# Side-chain changes in a minibinder against a Micromonospora carrier protein

A protein surface that mixes charged and nonpolar groups poses a double problem: a binder must cover the nonpolar atoms without stripping water from charges for which it offers no partner. The site considered here, on a carrier domain-containing protein from Micromonospora, was such a surface, largely helical and rich in acidic residues. Every structure and outcome below was computed, and none rests on a binding measurement.

Target sequence: MADADSTLDQLVALLLRRQGNPVDSIGPDDQLLDLAVDSIDMAYLMSHFERQYDADFADEDFELSRYVTVGDLAKAIDARING

Starting binder, 86 residues: SESEEEEARQLEILREFILKFKAEYKALLESEDGEEGEAARAEFLRDFQQSLPQLVRDMVKAAASEEAMDERTEKIRELREALMAQ

Folding the sequences together gives this model.
């Protein structure tokens, strides 16, 4: 079962592999908007975790505006996977 | 092979989406003139752009691998950029 640190690591890896990634390293205090995360990115990221863990997230969970930092997003994902 | 079948399925999803958009947008270009026509086309493009995240969700569910999905997501971004350049 995934935990928050594992979820954070997976999220960071996905963000670093993203086409057009502007940075060499990403930590939990980095803001999603500073990383140029958009709604297409959110759809990909959240759907990745849905598929990986056979989860079924609500449409509201895909709203980029609900999250500020990478850590905030990772915690939300972990809560849905383990919740 | 299963991998080739999954890739073909993903490409068909994308192709069907693009064809639907082109047909609907072409109909709008032919049916209305003036400021009302411009507003209708702008609203259609906005709605189209807002549907792209759902397209990505559908394609991820169909994907055989992360590498295939990374490539398809990039193609969706390129489609958005091309449409915005019109």
């Amino acid at each position: 079962m995934a935990d928050a640190d594992s979820t954070l690591d997976q999220l960071v890896a996905l963000l670093l592999r993203r086409q057009g990634n502007p940075v060499d390293s990403i930590g939990p205090d980095d803001q999603l908007l500073d990383l140029a995360v958009d709604s297409i990115d959110m759809a990909y990221l959240m759907s990745h975790f849905e598929r990986q863990y056979d989860a079924d997230f609500a449409d509201e969970d895909f709203e980029l505006s609900r999250y500020v930092t990478v850590g905030d997003l990772a915690k939300a994902i972990d809560a849905r996977i383990n919740g | 092979s299963e991998s080739e079948e999954e890739e073909a399925r993903q490409l068909e999803i994308l192709r069907e989406f693009i064809l639907k958009f082109k047909a609907e947008y072409k109909a709008l270009l032919e049916s209305e003139d003036g400021e009302e026509g411009e507003a209708a086309r702008a609203e259609f493009l906005r709605d189209f752009q807002q549907s792209l995240p759902q397209l990505v969700r559908d394609m991820v569910k169909a994907a055989a691998s992360e590498e295939a999905m990374d490539e398809r997501t990039e193609k969706i971004r390129e489609l958005r950029e091309a449409l915005m350049a019109q």

The binder faced the target with its second and third helices and the loop between them. Each design was made from, and compared with, the best design so far, called the reference.

## Design 1: M69Y

Met69, in the binder's third helix, lay against target Tyr44 and was changed to tyrosine. The design ranked lower, leaving the starting binder as the reference. The complex could not be modelled reliably, but a rigid ring may have fitted poorly where flexible methionine could adapt.

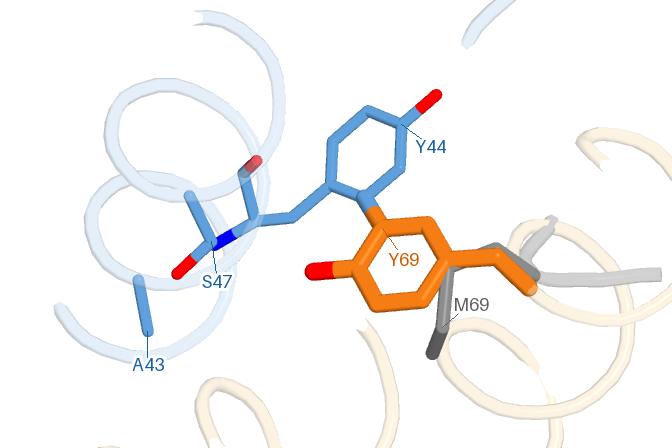
M69Y near target Ala43, Tyr44 and Ser47, with the old side chain gray, the new one orange and target residues blue. These views use one predicted model apiece and draw its polar contacts as dashes; the description keeps to bonds found in a majority of the models.

## Design 2: Q50K and P53A

In the binder's second helix, Gln50, which had no consistent partner, became lysine, and Pro53, which rested on target Ser39, became alanine. Predicted binding was stronger, and both changes were carried forward. Lys50 formed a salt bridge with target Glu63, while Ala53 only grazed target Ser39 and Ala43. Either the new charge pair or the removal of a helix-distorting proline could explain the gain.

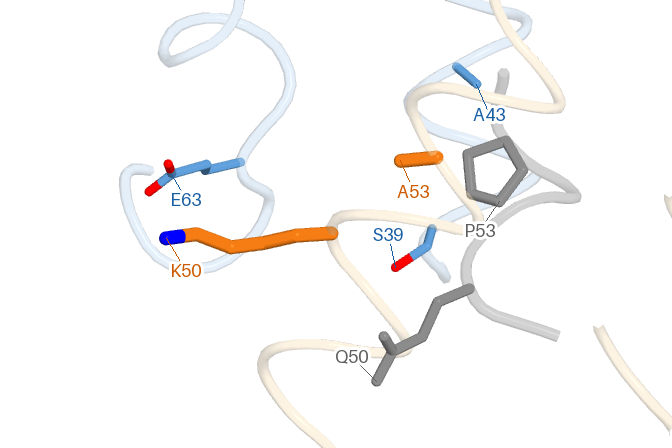
Q50K and P53A with target Ser39, Ala43 and Glu63.

## Design 3: E74P and R77L

Binder Glu74 brushed target Gln19, whereas binder Arg77 formed salt bridges with target Asp38 and Asp41 and leaned on Ile40. With proline and leucine in their respective places, the design ranked far lower and was set aside. No dependable binding mode emerged. Proline probably disturbed the third helix and leucine could not pair with the aspartates, but these effects were not separated.

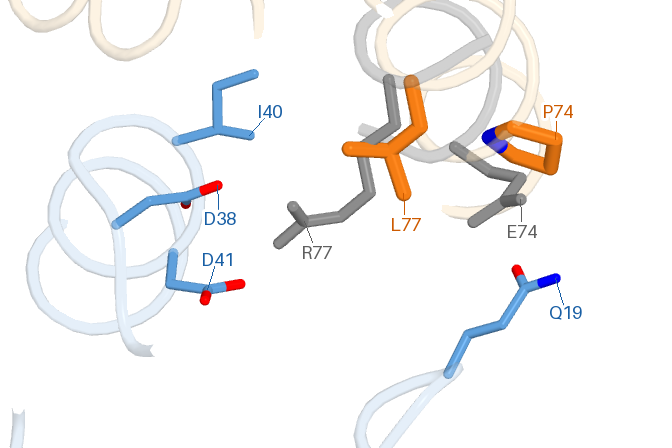
E74P and R77L, laid onto the reference pose, with target Gln19, Asp38, Ile40 and Asp41.

## Design 4: A53G and V56N

Glycine replaced binder Ala53, at the edge of target Ser39 and Ala43, and asparagine replaced binder Val56, which sat against target Ile40 and Ala43. Predicted binding was weaker, so the reference stood. The binder's placement became uncertain. A polar amide may have suited this nonpolar patch poorly, and glycine may have loosened the helix.

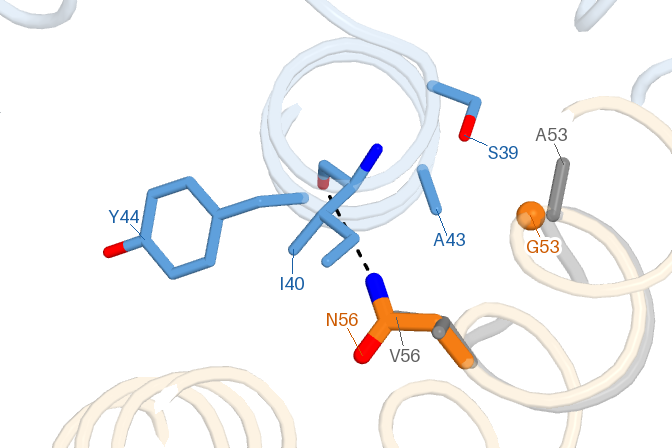
A53G and V56N with target Ser39, Ile40, Ala43 and Tyr44.

## Design 5: R46F and A53G

The same glycine change was paired with phenylalanine in place of binder Arg46, which scarcely reached target Ser65. The ranking was essentially unchanged, and neither was kept. Phe46 found no lasting partner, and Gly53 still skimmed target Ser39 and Ala43. This tolerance of glycine suggested that Asn56 had been the main liability in design 4.

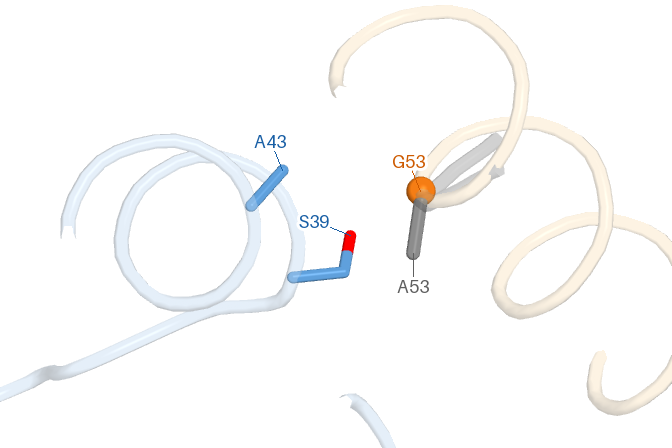
A53G beside target Ser39 and Ala43.

## Design 6: S65Y and E66Q

Ser65, a binder loop residue in marginal contact with target Arg51, became tyrosine, and its neighbour Glu66, hydrogen-bonded to target His48, became glutamine. Predicted binding was far weaker, and the pair was dropped. There was no trustworthy complex to explain the loss, although a bulky ring could have disturbed the turn into the third helix.

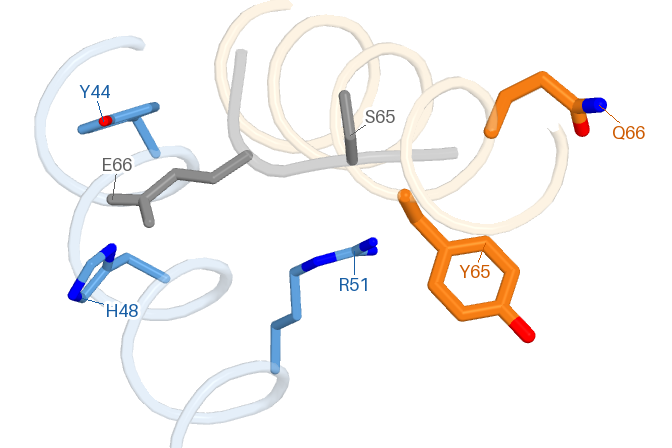
S65Y and E66Q, laid onto the reference pose, with target Tyr44, His48 and Arg51.

## Design 7: V60L

Val60, in the binder's second helix, touched target Ser47 and was lengthened to leucine. This design ranked far higher and became the reference. Leu60 reached target Tyr44 as well as Ser47, and made a backbone hydrogen bond with target Arg51. The longer side chain probably covered the aromatic ring better, and leucine's greater preference for helices may also have helped.

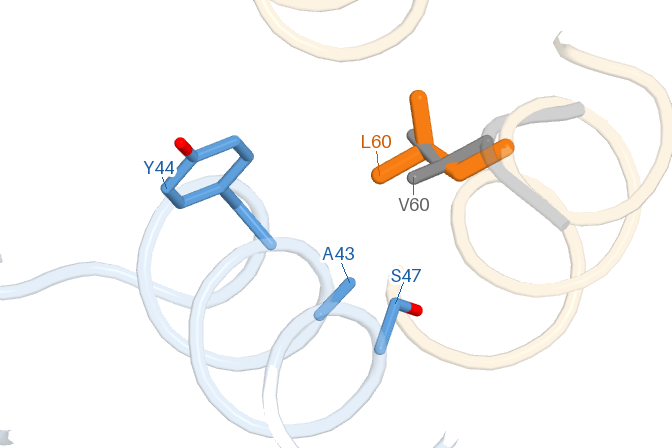
V60L with target Ala43, Tyr44 and Ser47.

## Design 8: Q54I and R80N

Binder Gln54, which just reached target Asp59, became isoleucine. Binder Arg80, which paired with target Asp38 and lay on Ile40, became asparagine. Predicted binding was stronger, and both changes entered the reference. Ile54 settled against target Asp59, binder Ala53 closed on target Ser39, and Asn80 kept the Ile40 contact without the salt bridge. Closer packing along the second helix may have outweighed that loss, though neither change was tested alone.

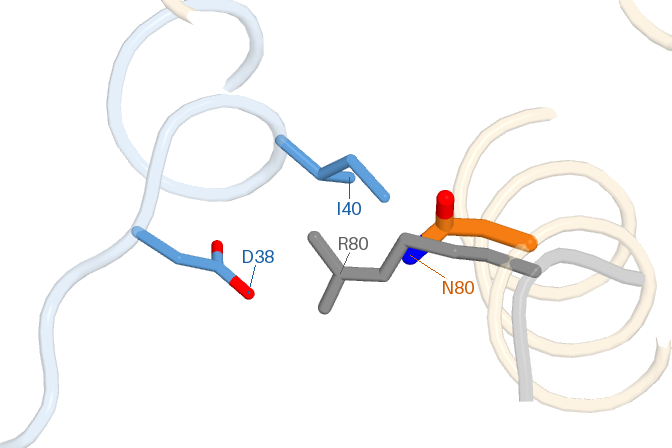
R80N with target Asp38 and Ile40.

## Design 9: R46Q and E66A

Glutamine replaced binder Arg46, on the fringe of target Ser65, and alanine replaced binder Glu66, the hydrogen-bond partner of target His48. The design ranked level with the reference, which was retained. Gln46 hydrogen-bonded to target Ser65, while Ala66 merely brushed target Arg51. Either one bond compensated for the other or neither mattered much. Glu66 thus seemed dispensable, making Tyr65 the likelier cause of the loss in design 6.

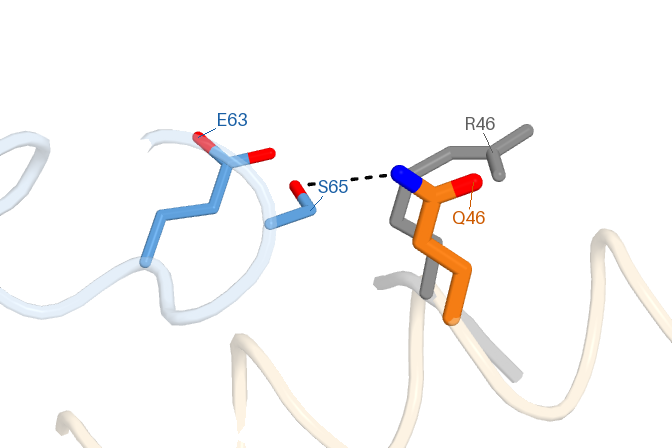
R46Q with target Glu63 and Ser65.

## Design 10: R77K

Binder Arg77, which bridged target Asp38 and Asp41 and touched Ile40, was changed to lysine. Predicted binding stayed about the same, and arginine was kept. Lys77 held on to target Asp41 and Ile40, lost Asp38, and came near the like charge of target Arg18. A positive charge on a long aliphatic stem apparently sufficed here.

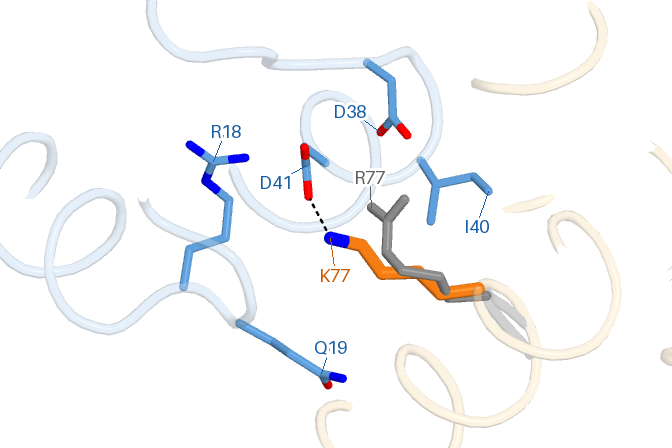
R77K with target Arg18, Asp38, Ile40 and Asp41.

## Design 11: A64Y

Ala64, in the binder's loop, made only glancing contact with target Arg51 and became tyrosine. The ranking hardly moved, and the change was not adopted. Tyr64 engaged Arg51 no more closely, so the ring presumably remained mostly in solvent.

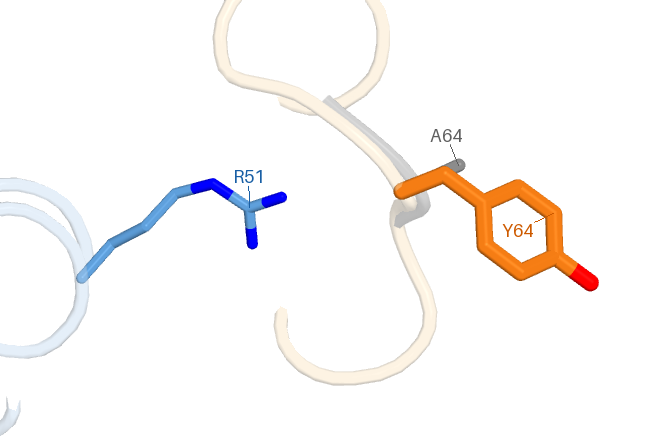
A64Y beside target Arg51.

## Design 12: R57V and T73F

Binder Arg57 formed salt bridges with target Glu50, Asp56 and Asp59, hydrogen-bonded to the backbone of target Phe57 and lay against Phe62. It became valine, while binder Thr73, resting on target Tyr44, became phenylalanine. The design ranked lower and was discarded. Val57 touched target Ala43 and Phe62, and Phe73 touched target Ile40 and Tyr44. The added nonpolar contact probably failed to repay the loss of arginine's polar network.

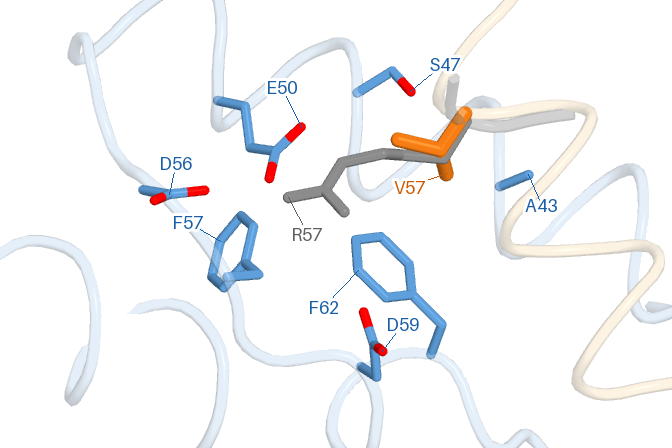
R57V with target Ala43, Glu50, Asp56, Phe57, Asp59 and Phe62.

## Design 13: L52H and A53T

Binder Leu52 and Ala53, both against target Ser39, became histidine and threonine. Predicted binding was weaker, and the reference held. His52 hydrogen-bonded to target Ser39 and touched Ile40, while Thr53 met target Met42, Ala43 and Phe62. Binder Gln49 lost its backbone hydrogen bond with Ser39. The contacts did not clearly explain the result, though partly burying polar groups may have been costly.

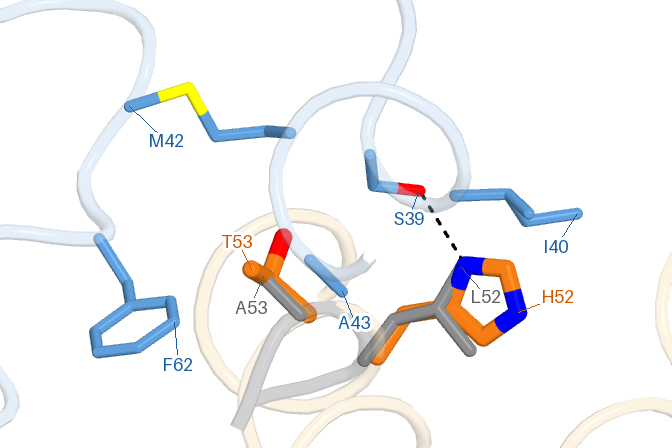
L52H and A53T with target Ser39, Ile40, Met42, Ala43 and Phe62.

## Design 14: A53W and I54K

Tryptophan replaced binder Ala53, which touched target Ser39, and lysine replaced binder Ile54, which touched target Asp59. The design ranked far lower and went no further. Trp53 contacted target Ser39, Asp59 and Phe62, but Lys54 hardly reached Asp59 despite their opposite charges, and binder Lys50 lost its packing against target Glu63. The large indole may have wedged this stretch of helix away from the target.

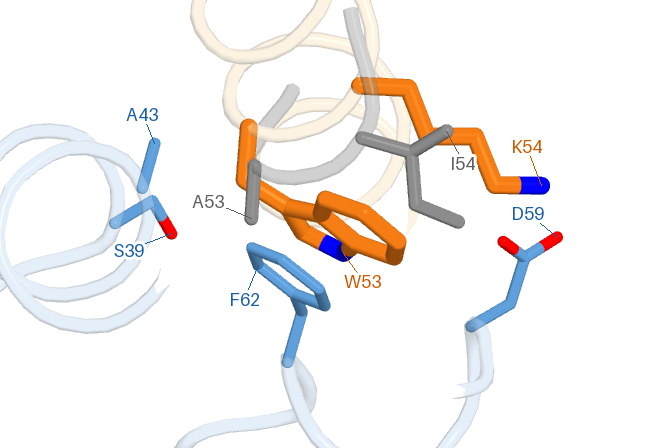
A53W and I54K with target Ser39, Ala43, Asp59 and Phe62.

## Design 15: T73N

Binder Thr73, lying against target Tyr44, became asparagine. Predicted binding was comparable, so threonine stayed. Asn73 kept the same contact, suggesting that either small polar residue could flank the ring.

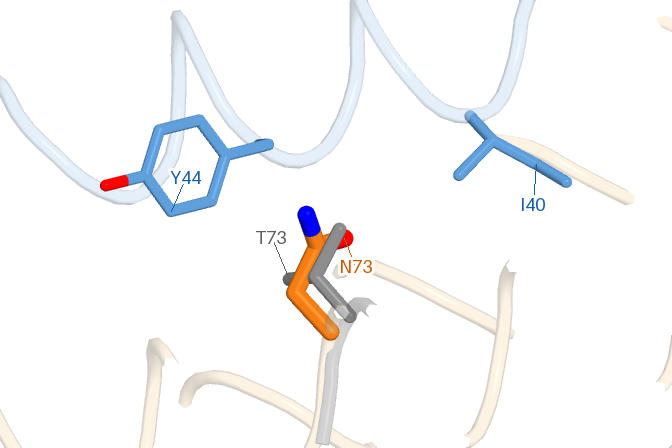
T73N with target Ile40 and Tyr44.

## Design 16: A53G and R57E

Binder Ala53, against target Ser39, became glycine, and binder Arg57, paired with target Glu50, Asp56 and Asp59, became glutamate. The design ranked lower and did not replace the reference. Gly53 made only faint contacts, while Glu57 touched target Ala43 and Phe62 and brought its negative charge close to target Glu50. Because glycine had been tolerated in design 5, the charge reversal was the more probable cause.

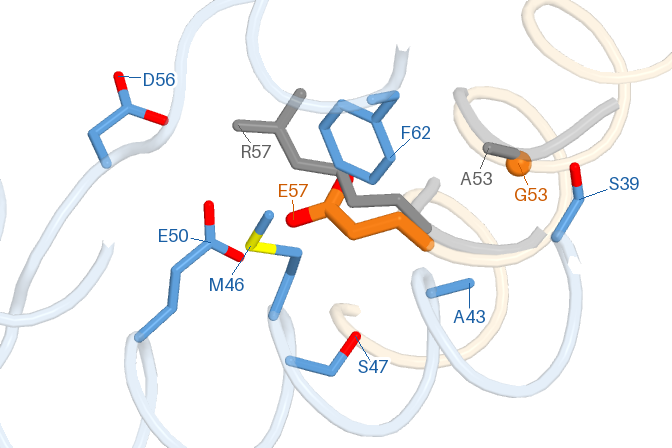
A53G and R57E with target Ser39, Ala43, Glu50, Asp56 and Phe62.

## What the predictions favored

Design 8 was the best overall. It carried Q50K, P53A, Q54I, V60L and R80N, ranked far higher than the starting binder, and had a confidently modelled interface.

Final sequence: SESEEEEARQLEILREFILKFKAEYKALLESEDGEEGEAARAEFLRDFQKSLAILVRDMLKAAASEEAMDERTEKIRELNEALMAQ

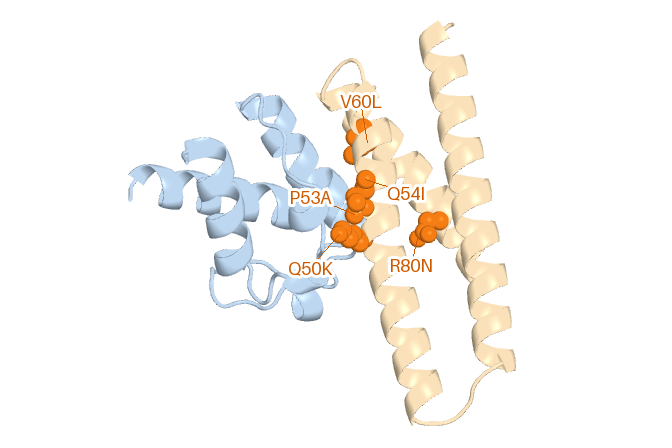
The final complex, with the target pale blue, the binder pale orange and side chains that differ from the start as orange spheres.

The predictions favored nonpolar cover for target Ile40, Ala43 and Tyr44. Leucine at binder position 60 had the clearest support, since it produced a large gain alone. Beside it, methionine was preferred to tyrosine at 69, and valine probably to asparagine at 56.

Around this patch, the predictions favored positive binder residues facing the target's acids: Arg57 toward Glu50, Asp56 and Asp59, arginine or lysine at 77 toward Asp41, and possibly Lys50 toward Glu63. Binder position 53 appeared to suit a small residue such as alanine, while Ile54 and Asn80 were supported only as a pair. Binder positions 46, 64 and 73 tolerated some variation.

Features to avoid in the binder, mostly inferred from paired changes, were proline within the contacting helices, bulk at 53 or 65, polar groups at 52 or 56, and loss of the positive charge at 57 or 77. Additional contacts did not by themselves make predicted binding stronger; side chains apparently had to match the size and charge of the surface opposite them.